# Side-chain replacements in a minibinder for a YdhG-like protein

The target is a bacterial YdhG-like domain-containing protein.

Target sequence: MADNKTKPTDVPIDAYLASVEPPVRRQDAQVVMAMMKRISGEEARMWGPSIIGFGCHSYVYESGRSGETPRIAFSPRKPQLVLYVGASAPETVALLPALGKHTTGKGCLYIKKLADVDMAVLEQIVQLAFDRRV

Starting binder: QSIRERALELLEEYAKLASSDLAQQIMKELREGKYSVKFLEDAIKDLKVELENNPFIEDVEAVKKIIERFEKLLEEAKAEQ

Computed backbone of the complex, before any changes:
């Protein structure tokens, strides 16, 4: 049974954030959460065990099947922050040289510490991702 | 091995890469006997829409290749009609 990351859950955000290690990841998670809340105008929701998402993009497939995803999201994982911001989009790829220390993997943006990146550039990337995913 | 069985195998591969409720729905329907050329067409359209819309798919190229294999399977099913 696959872990379905496309559905919200009832796990309290505060409880999850309290469990995040190391402390720098926990601190950075709060900053990203505040940024995404500001950009989306939405409250944070857990999407599965570790993904914090904002907004809801829902659709019905032609078959009558349906799905939901957040519009933007992140996961404060042990090795690094994972931002689900469509990092392979051309307008975002153009910003990556100015971002600072990061890696990417097929649409995800990976950042170890926010101290390593330009926060104005990061906000632009998150804003683009939110606007792109209506 | 039947087209239906091969479709299930492709969906298993897809589900590992996409972590998707959509793939699980399609597999369940196939196991319940809801199989036809139309079914495969609808499934492929849905998987393509998910690829465009699911932010949790990290290995986009691998998923694209699975969908291409599904499209070839659909063409085989059409040829058997």
């Amino acid at each position: 049974m696959a872990d379905n990351k496309t559905k919200p859950t009832d796990v309290p955000i505060d409880a999850y954030l309290a469990s995040v290690e190391p402390p720098v990841r926990r601190q950075d998670a709060q900053v990203v959460m505040a940024m995404m809340k500001r950009i989306s105008g939405e409250e944070a929701r857990m999407w599965g065990p570790s993904i914090i998402g904002f907004g809801c993009h829902s659709y019905v497939y032609e078959s009558g099947r349906s799905g939901e995803t957040p519009r933007i999201a992140f996961s404060p994982r042990k090795p690094q922050l994972v931002l689900y911001v469509g990092a392979s989009a051309p307008e975002t790829v153009a910003l990556l040289p100015a971002l600072g220390k990061h890696t990417t993997g097929k649409g995800c943006l990976y950042i170890k510490k926010l101290a390593d990146v330009d926060m104005a550039v990061l906000e632009q990337i998150v804003q683009l991702a939110f606007d792109r995913r209506v | 091995q039947s087209i239906r069985e091969r479709a299930l195998e492709l969906l298993e591969e897809y589900a590992k890469l996409a972590s998707s409720d959509l793939a699980q729905q399609i597999m369940k329907e196939l196991r319940e006997g809801k199989y036809s050329v139309k079914f495969l067409e609808d499934a492929i359209k849905d998987l393509k829409v998910e690829l465009e819309n699911n932010p949790f798919i990290e290995d986009v190229e691998a998923v694209k290749k699975i969908i291409e294999r599904f499209e070839k399977l659909l063409e085989e099913a059409k040829a058997e009609q």

All structures and outcomes here come from computational prediction, not from experiment.

## Asp46→Gly

Binder Asp46, in helix 3, touches target Tyr61, hydrogen-bonds to Ser63 and forms a salt bridge with Arg65. With glycine here, is binding more or less avid?

Less avid, by prediction, so the starting binder remains the working design. The variant has no reliable pose, probably because glycine cannot supply those side-chain interactions.

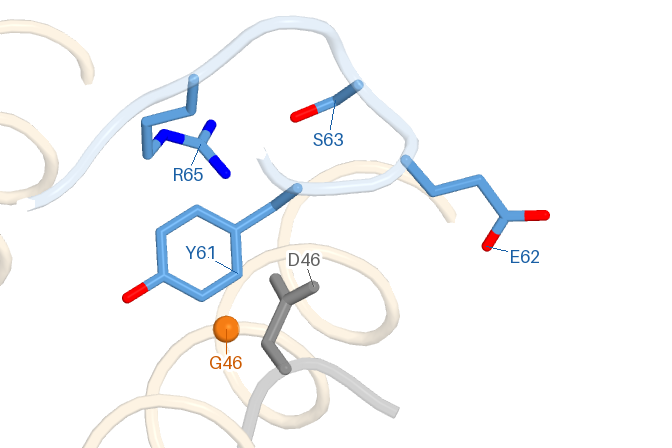
Asp46→Gly near target Tyr61, Ser63 and Arg65, with the old side chain gray, the new orange and target residues blue. Dashes in these pictures mark polar contacts in a single prediction; only those that persist from model to model count as bonds in the text.

## Asp21→Glu

Binder Asp21, in helix 2, hydrogen-bonds to target Asn4 and touches Lys7. Is glutamate worth having?

Not for binding: little change is expected, and Asp21 stays. Glu21 makes no lasting contact, suggesting that the old ones contribute little.

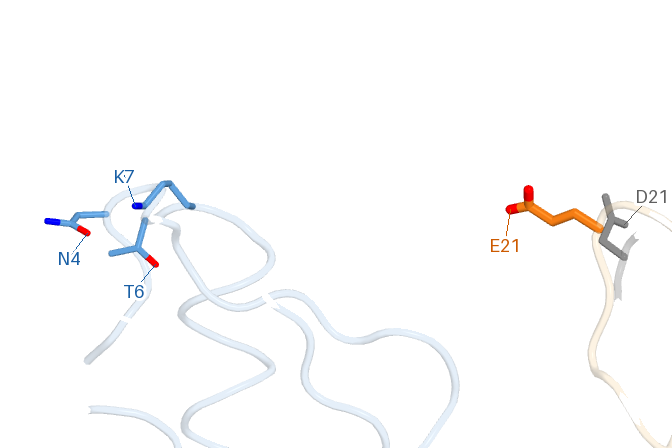
Asp21→Glu near target Asn4, Thr6 and Lys7.

## Val49→Asp

Binder Val49, in helix 3, rests against target Tyr61. Does an aspartate variant retain less affinity?

No, it is predicted to hold more, and becomes the working design. Asp49 still touches Tyr61. Other contacts come and go, with new hydrogen bonds from binder Gln25 to target Ser66's backbone and binder Glu58 to target Tyr84, so the benefit may be indirect.

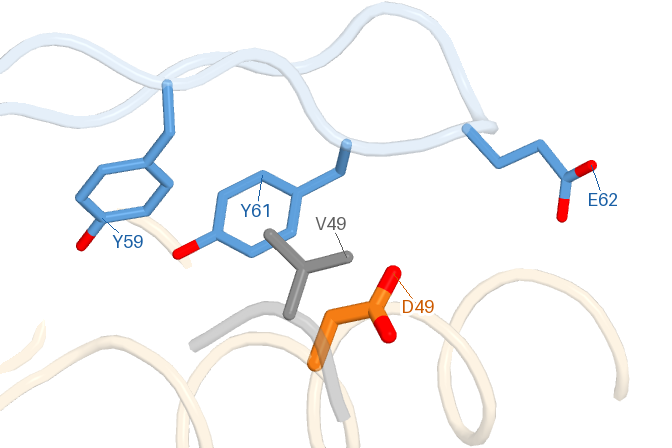
Val49→Asp near target Tyr59, Tyr61 and Glu62.

## Glu29→Tyr/Asp46→Phe

Binder Glu29, in helix 2, and Asp46 both form salt bridges with target Arg65. Do two aromatic rings improve complementarity?

No, predicted binding worsens sharply, and the pair is dropped. No dependable pose emerges. Losing both of the arginine's acidic partners is a plausible cause, though this step cannot separate the replacements.

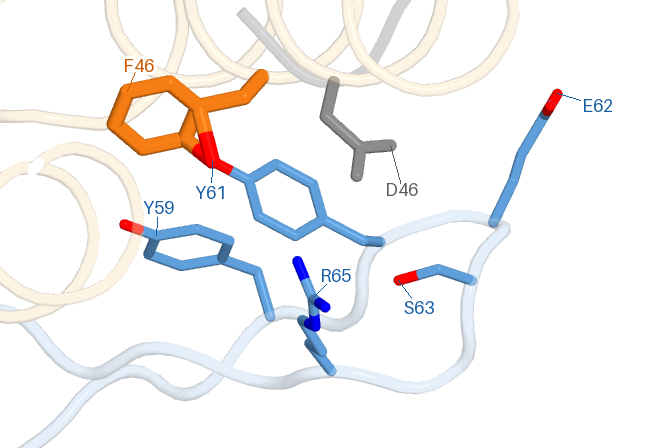
Asp46→Phe near target Tyr61, Ser63 and Arg65.

## Asp49→Pro

Binder Asp49 lies against target Tyr61. Does proline make binding more or less avid?

More avid in the model, and Pro49 is carried forward. It has no persistent target contact, but binder Asp42 now touches target Ser63, and binder Asp46 hydrogen-bonds to that serine's backbone. Proline may subtly reshape helix 3.

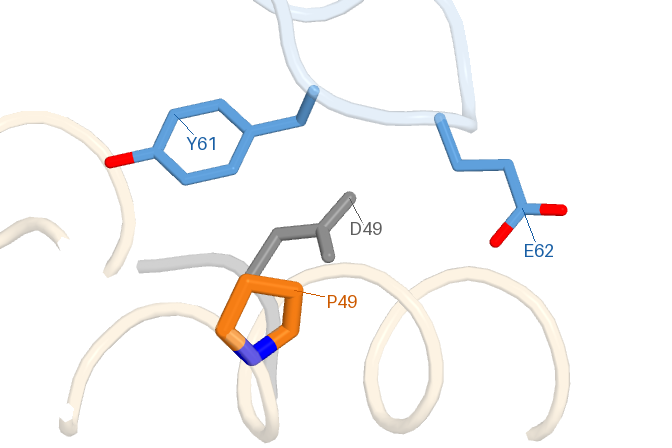
Asp49→Pro near target Tyr61 and Glu62.

## Asp21→Asn/Gln24→Lys

Binder Asp21 now touches target Lys5 and Gly67 and hydrogen-bonds to Thr6 and Glu68's backbone. Gln24, also in helix 2, has no regular contact. Is this pair worthwhile?

Probably not: predicted binding falls steeply, and neither is kept. Asn21 touches only Thr6, and Lys24 finds no partner. Lost hydrogen bonds or a more positive charge could matter, but neither replacement can be singled out.

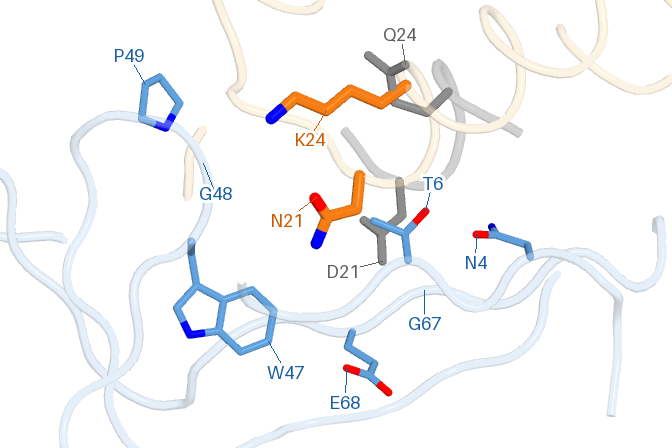
Asp21→Asn/Gln24→Lys near target Thr6, Gly67 and Glu68.

## Asn53→Thr

Binder Asn53, in helix 3, hydrogen-bonds through its backbone to target Arg133. Does a threonine variant retain less affinity?

Yes, far less is predicted, so Asn53 stays. Thr53 keeps the backbone bond and adds contact with target Tyr59, which leaves the loss unexplained.

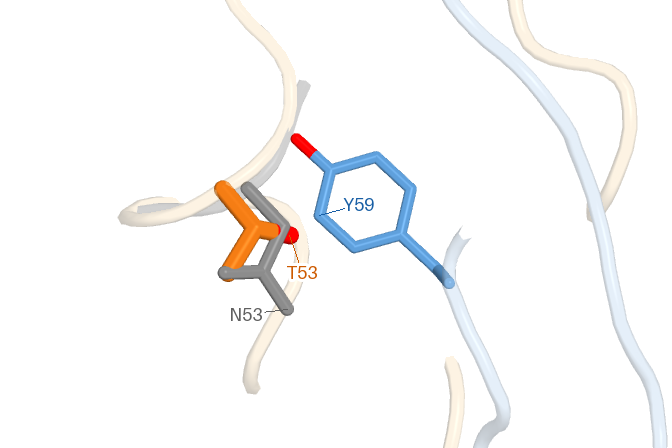
Asn53→Thr near target Tyr59.

## Asn53→Ile

Binder Asn53 again offers its backbone bond to target Arg133. Does isoleucine improve complementarity?

Yes, modelled binding improves, and Ile53 joins the working design. Like threonine, it keeps the bond and meets target Tyr59. Both branch close to the backbone, so the difference may be that a larger, wholly nonpolar side chain suits the ring better than one bearing a hydroxyl.

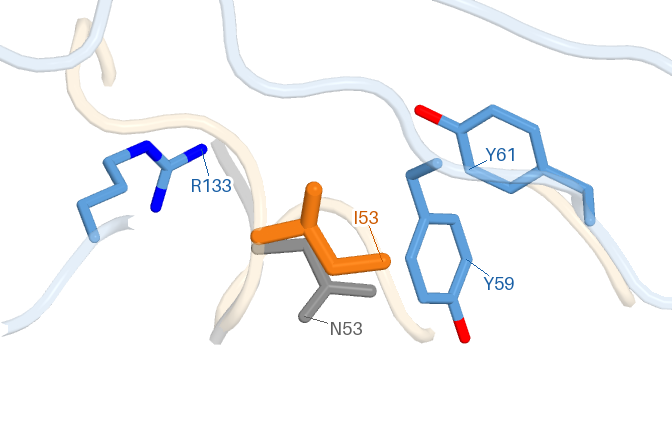
Asn53→Ile near target Tyr59, Tyr61 and Arg133.

## Glu50→Met

Binder Glu50, in helix 3, lies against target Tyr61 and hydrogen-bonds to it. Does methionine bind more or less avidly?

Much less avidly, the model predicts, and it is discarded. Met50 still touches Tyr61, but the hydrogen bond and several contacts elsewhere vanish. Nonpolar contact alone seems insufficient here.

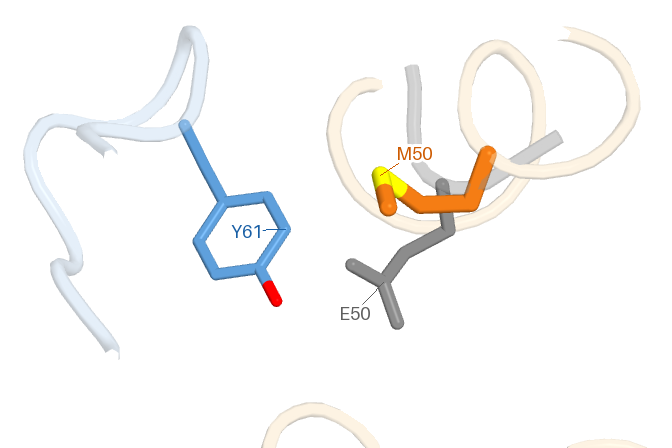
Glu50→Met near target Tyr61.

## Ile57→Glu

Binder Ile57, in the loop after helix 3, just grazes target Lys106. Is glutamate worth putting here?

Probably not: a large loss is predicted, so Ile57 remains. Glu57 touches Lys106 without forming a salt bridge, while binder Glu58 loses its contact with target Cys108 and its hydrogen bond to Tyr110. Adjacent acids may unsettle the loop.

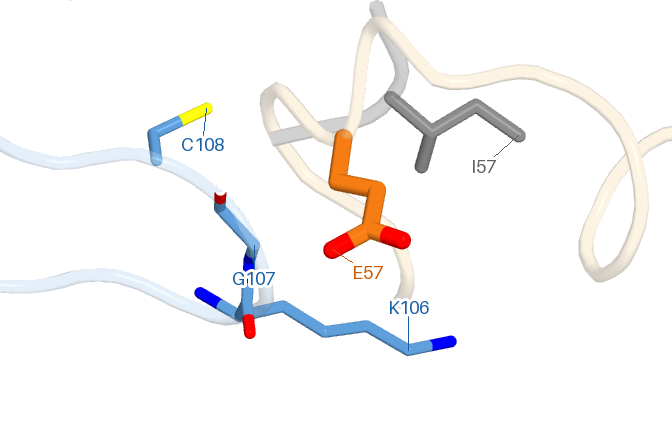
Ile57→Glu near target Lys106, Gly107 and Cys108.

## Ala7→Met/Glu50→Asp

Binder Ala7, in helix 1, has no stable target contact, while Glu50 touches and hydrogen-bonds to target Tyr61. Does this variant retain less affinity?

Yes, it is predicted to retain less, and is set aside. Asp50 preserves both interactions and Met7 makes none, though binder Asp21 and Asp42 each lose one. Either the shorter acid or the bulkier residue in helix 1 could be responsible.

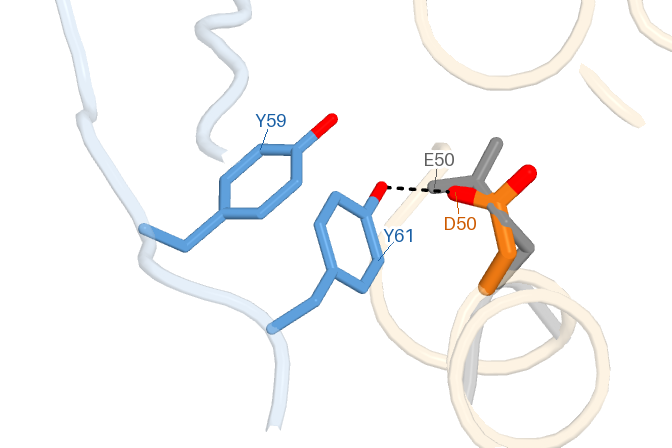
Glu50→Asp near target Tyr59 and Tyr61.

## Glu58→Lys

In the binder's loop, Glu58 forms a salt bridge with target Arg77, touches Cys108 and hydrogen-bonds to Tyr110. Does lysine improve complementarity?

No, computed binding is far worse, and Glu58 stays. The binder shifts, and Lys58 merely brushes target Lys106. Reversing the charge probably turns attraction to Arg77 into repulsion.

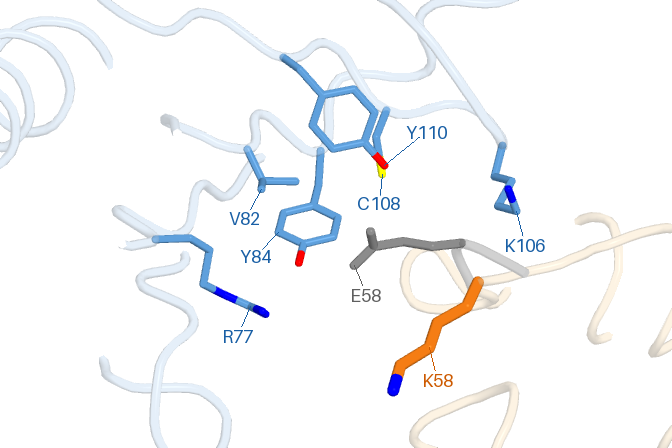
Glu58→Lys near target Arg77, Lys106, Cys108 and Tyr110.

## Ser19→Tyr/Gln24→Ser

Binder Ser19, in the loop before helix 2, skims target Trp47 and Ile51, while Gln24 has no consistent partner. Does this pair make binding more or less avid?

More avid, by prediction, and both enter the working design. Tyr19 settles against target Trp47 and Gly48, while Ser24 makes no lasting contact. The added aromatic surface is a plausible explanation, but neither replacement is tested alone.

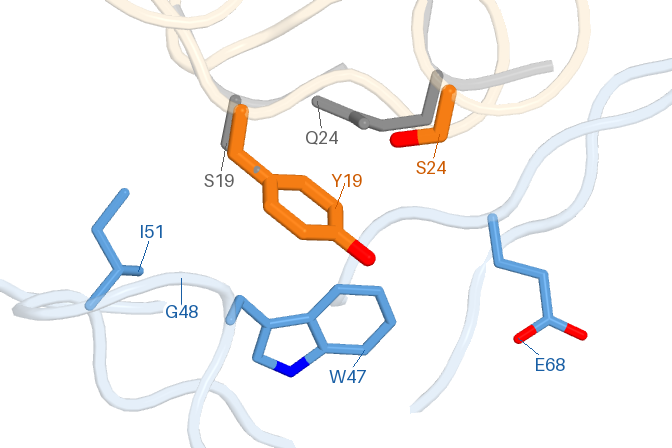
Ser19→Tyr/Gln24→Ser near target Trp47, Gly48 and Ile51.

## Asp21→Met

Binder Asp21 touches target Gly67 and hydrogen-bonds to Glu68's backbone, close to that residue's negative charge. Is methionine worth it?

Not for binding: the prediction is about level, and Asp21 is kept. Met21 lies against target Trp47, Gly67 and Glu68. Extra contact and relief from repulsion may offset the lost hydrogen bond.

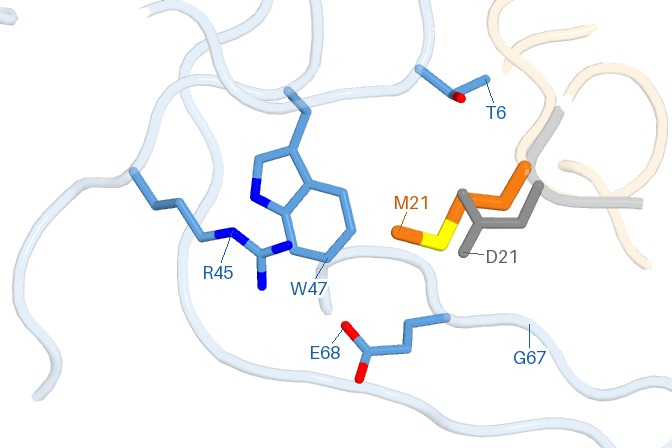
Asp21→Met near target Trp47, Gly67 and Glu68.

## Leu22→Phe

Binder Leu22, in helix 2, nestles against target Tyr61 and Arg65. Does a phenylalanine variant retain less affinity?

Yes, much less in the model, so Leu22 stays. Phe22 touches the same residues, but target Arg65 gains a hydrogen bond with binder Gln25 and loses its salt bridge with binder Asp46. The bulkier ring may displace the arginine.

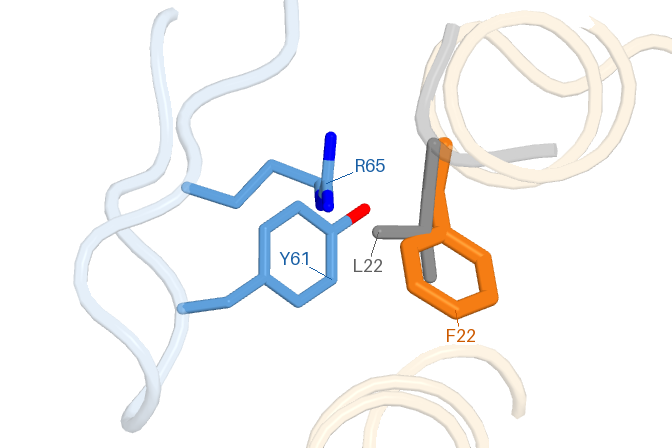
Leu22→Phe near target Tyr61 and Arg65.

## Phe56→Leu

In the binder's loop, Phe56 sits against target Ile51, Pro70 and Tyr84. Does leucine improve complementarity?

No, predicted binding is essentially unchanged, and Phe56 remains. Leu56 reaches the same residues, suggesting that this patch needs nonpolar bulk but not necessarily a ring.

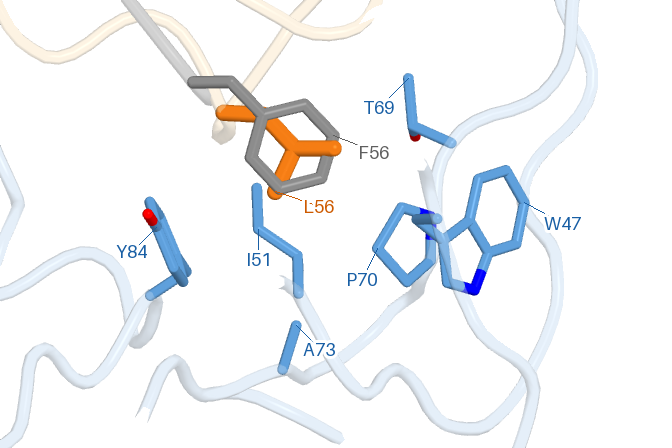
Phe56→Leu near target Ile51, Pro70 and Tyr84.

## The resulting design

The best design carries Ser19→Tyr/Gln24→Ser/Val49→Pro/Asn53→Ile. It is predicted to bind far better than the starting binder, with a confidently modelled interface.

Final binder: QSIRERALELLEEYAKLAYSDLASQIMKELREGKYSVKFLEDAIKDLKPELEINPFIEDVEAVKKIIERFEKLLEEAKAEQ

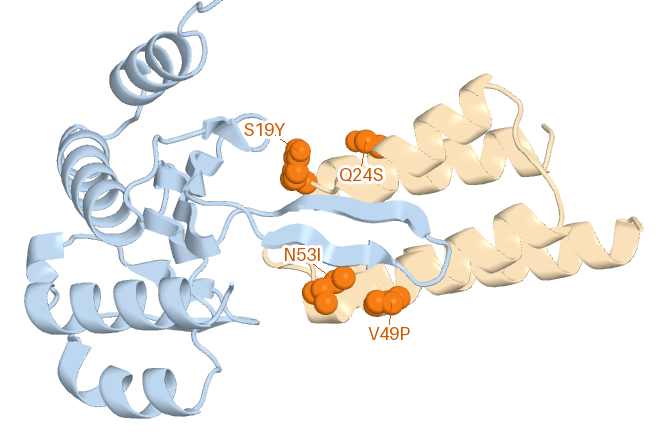
The final complex, with the target pale blue, the binder pale orange and side chains that differ from the start as orange spheres.

## What this target wants

The predictions favor well-placed acids on the binder: Glu29 and Asp46 at target Arg65, Glu50 at target Tyr61, and Glu58 at target Arg77 and Tyr110.

Around these, they favor nonpolar side chains of suitable size: binder Leu22 against target Tyr61 and Arg65, Ile53 against target Tyr59, and phenylalanine or leucine at binder position 56 against target Ile51, Pro70 and Tyr84. Binder Tyr19, favored together with Ser24, extends the interface to target Trp47. Pro49 seems to help indirectly, and position 21 tolerates glutamate or methionine.

The predictions argue against stripping the acid from binder position 46 or 50, reversing the charge at 58, or placing phenylalanine at 22, threonine at 53 or glutamate at 57.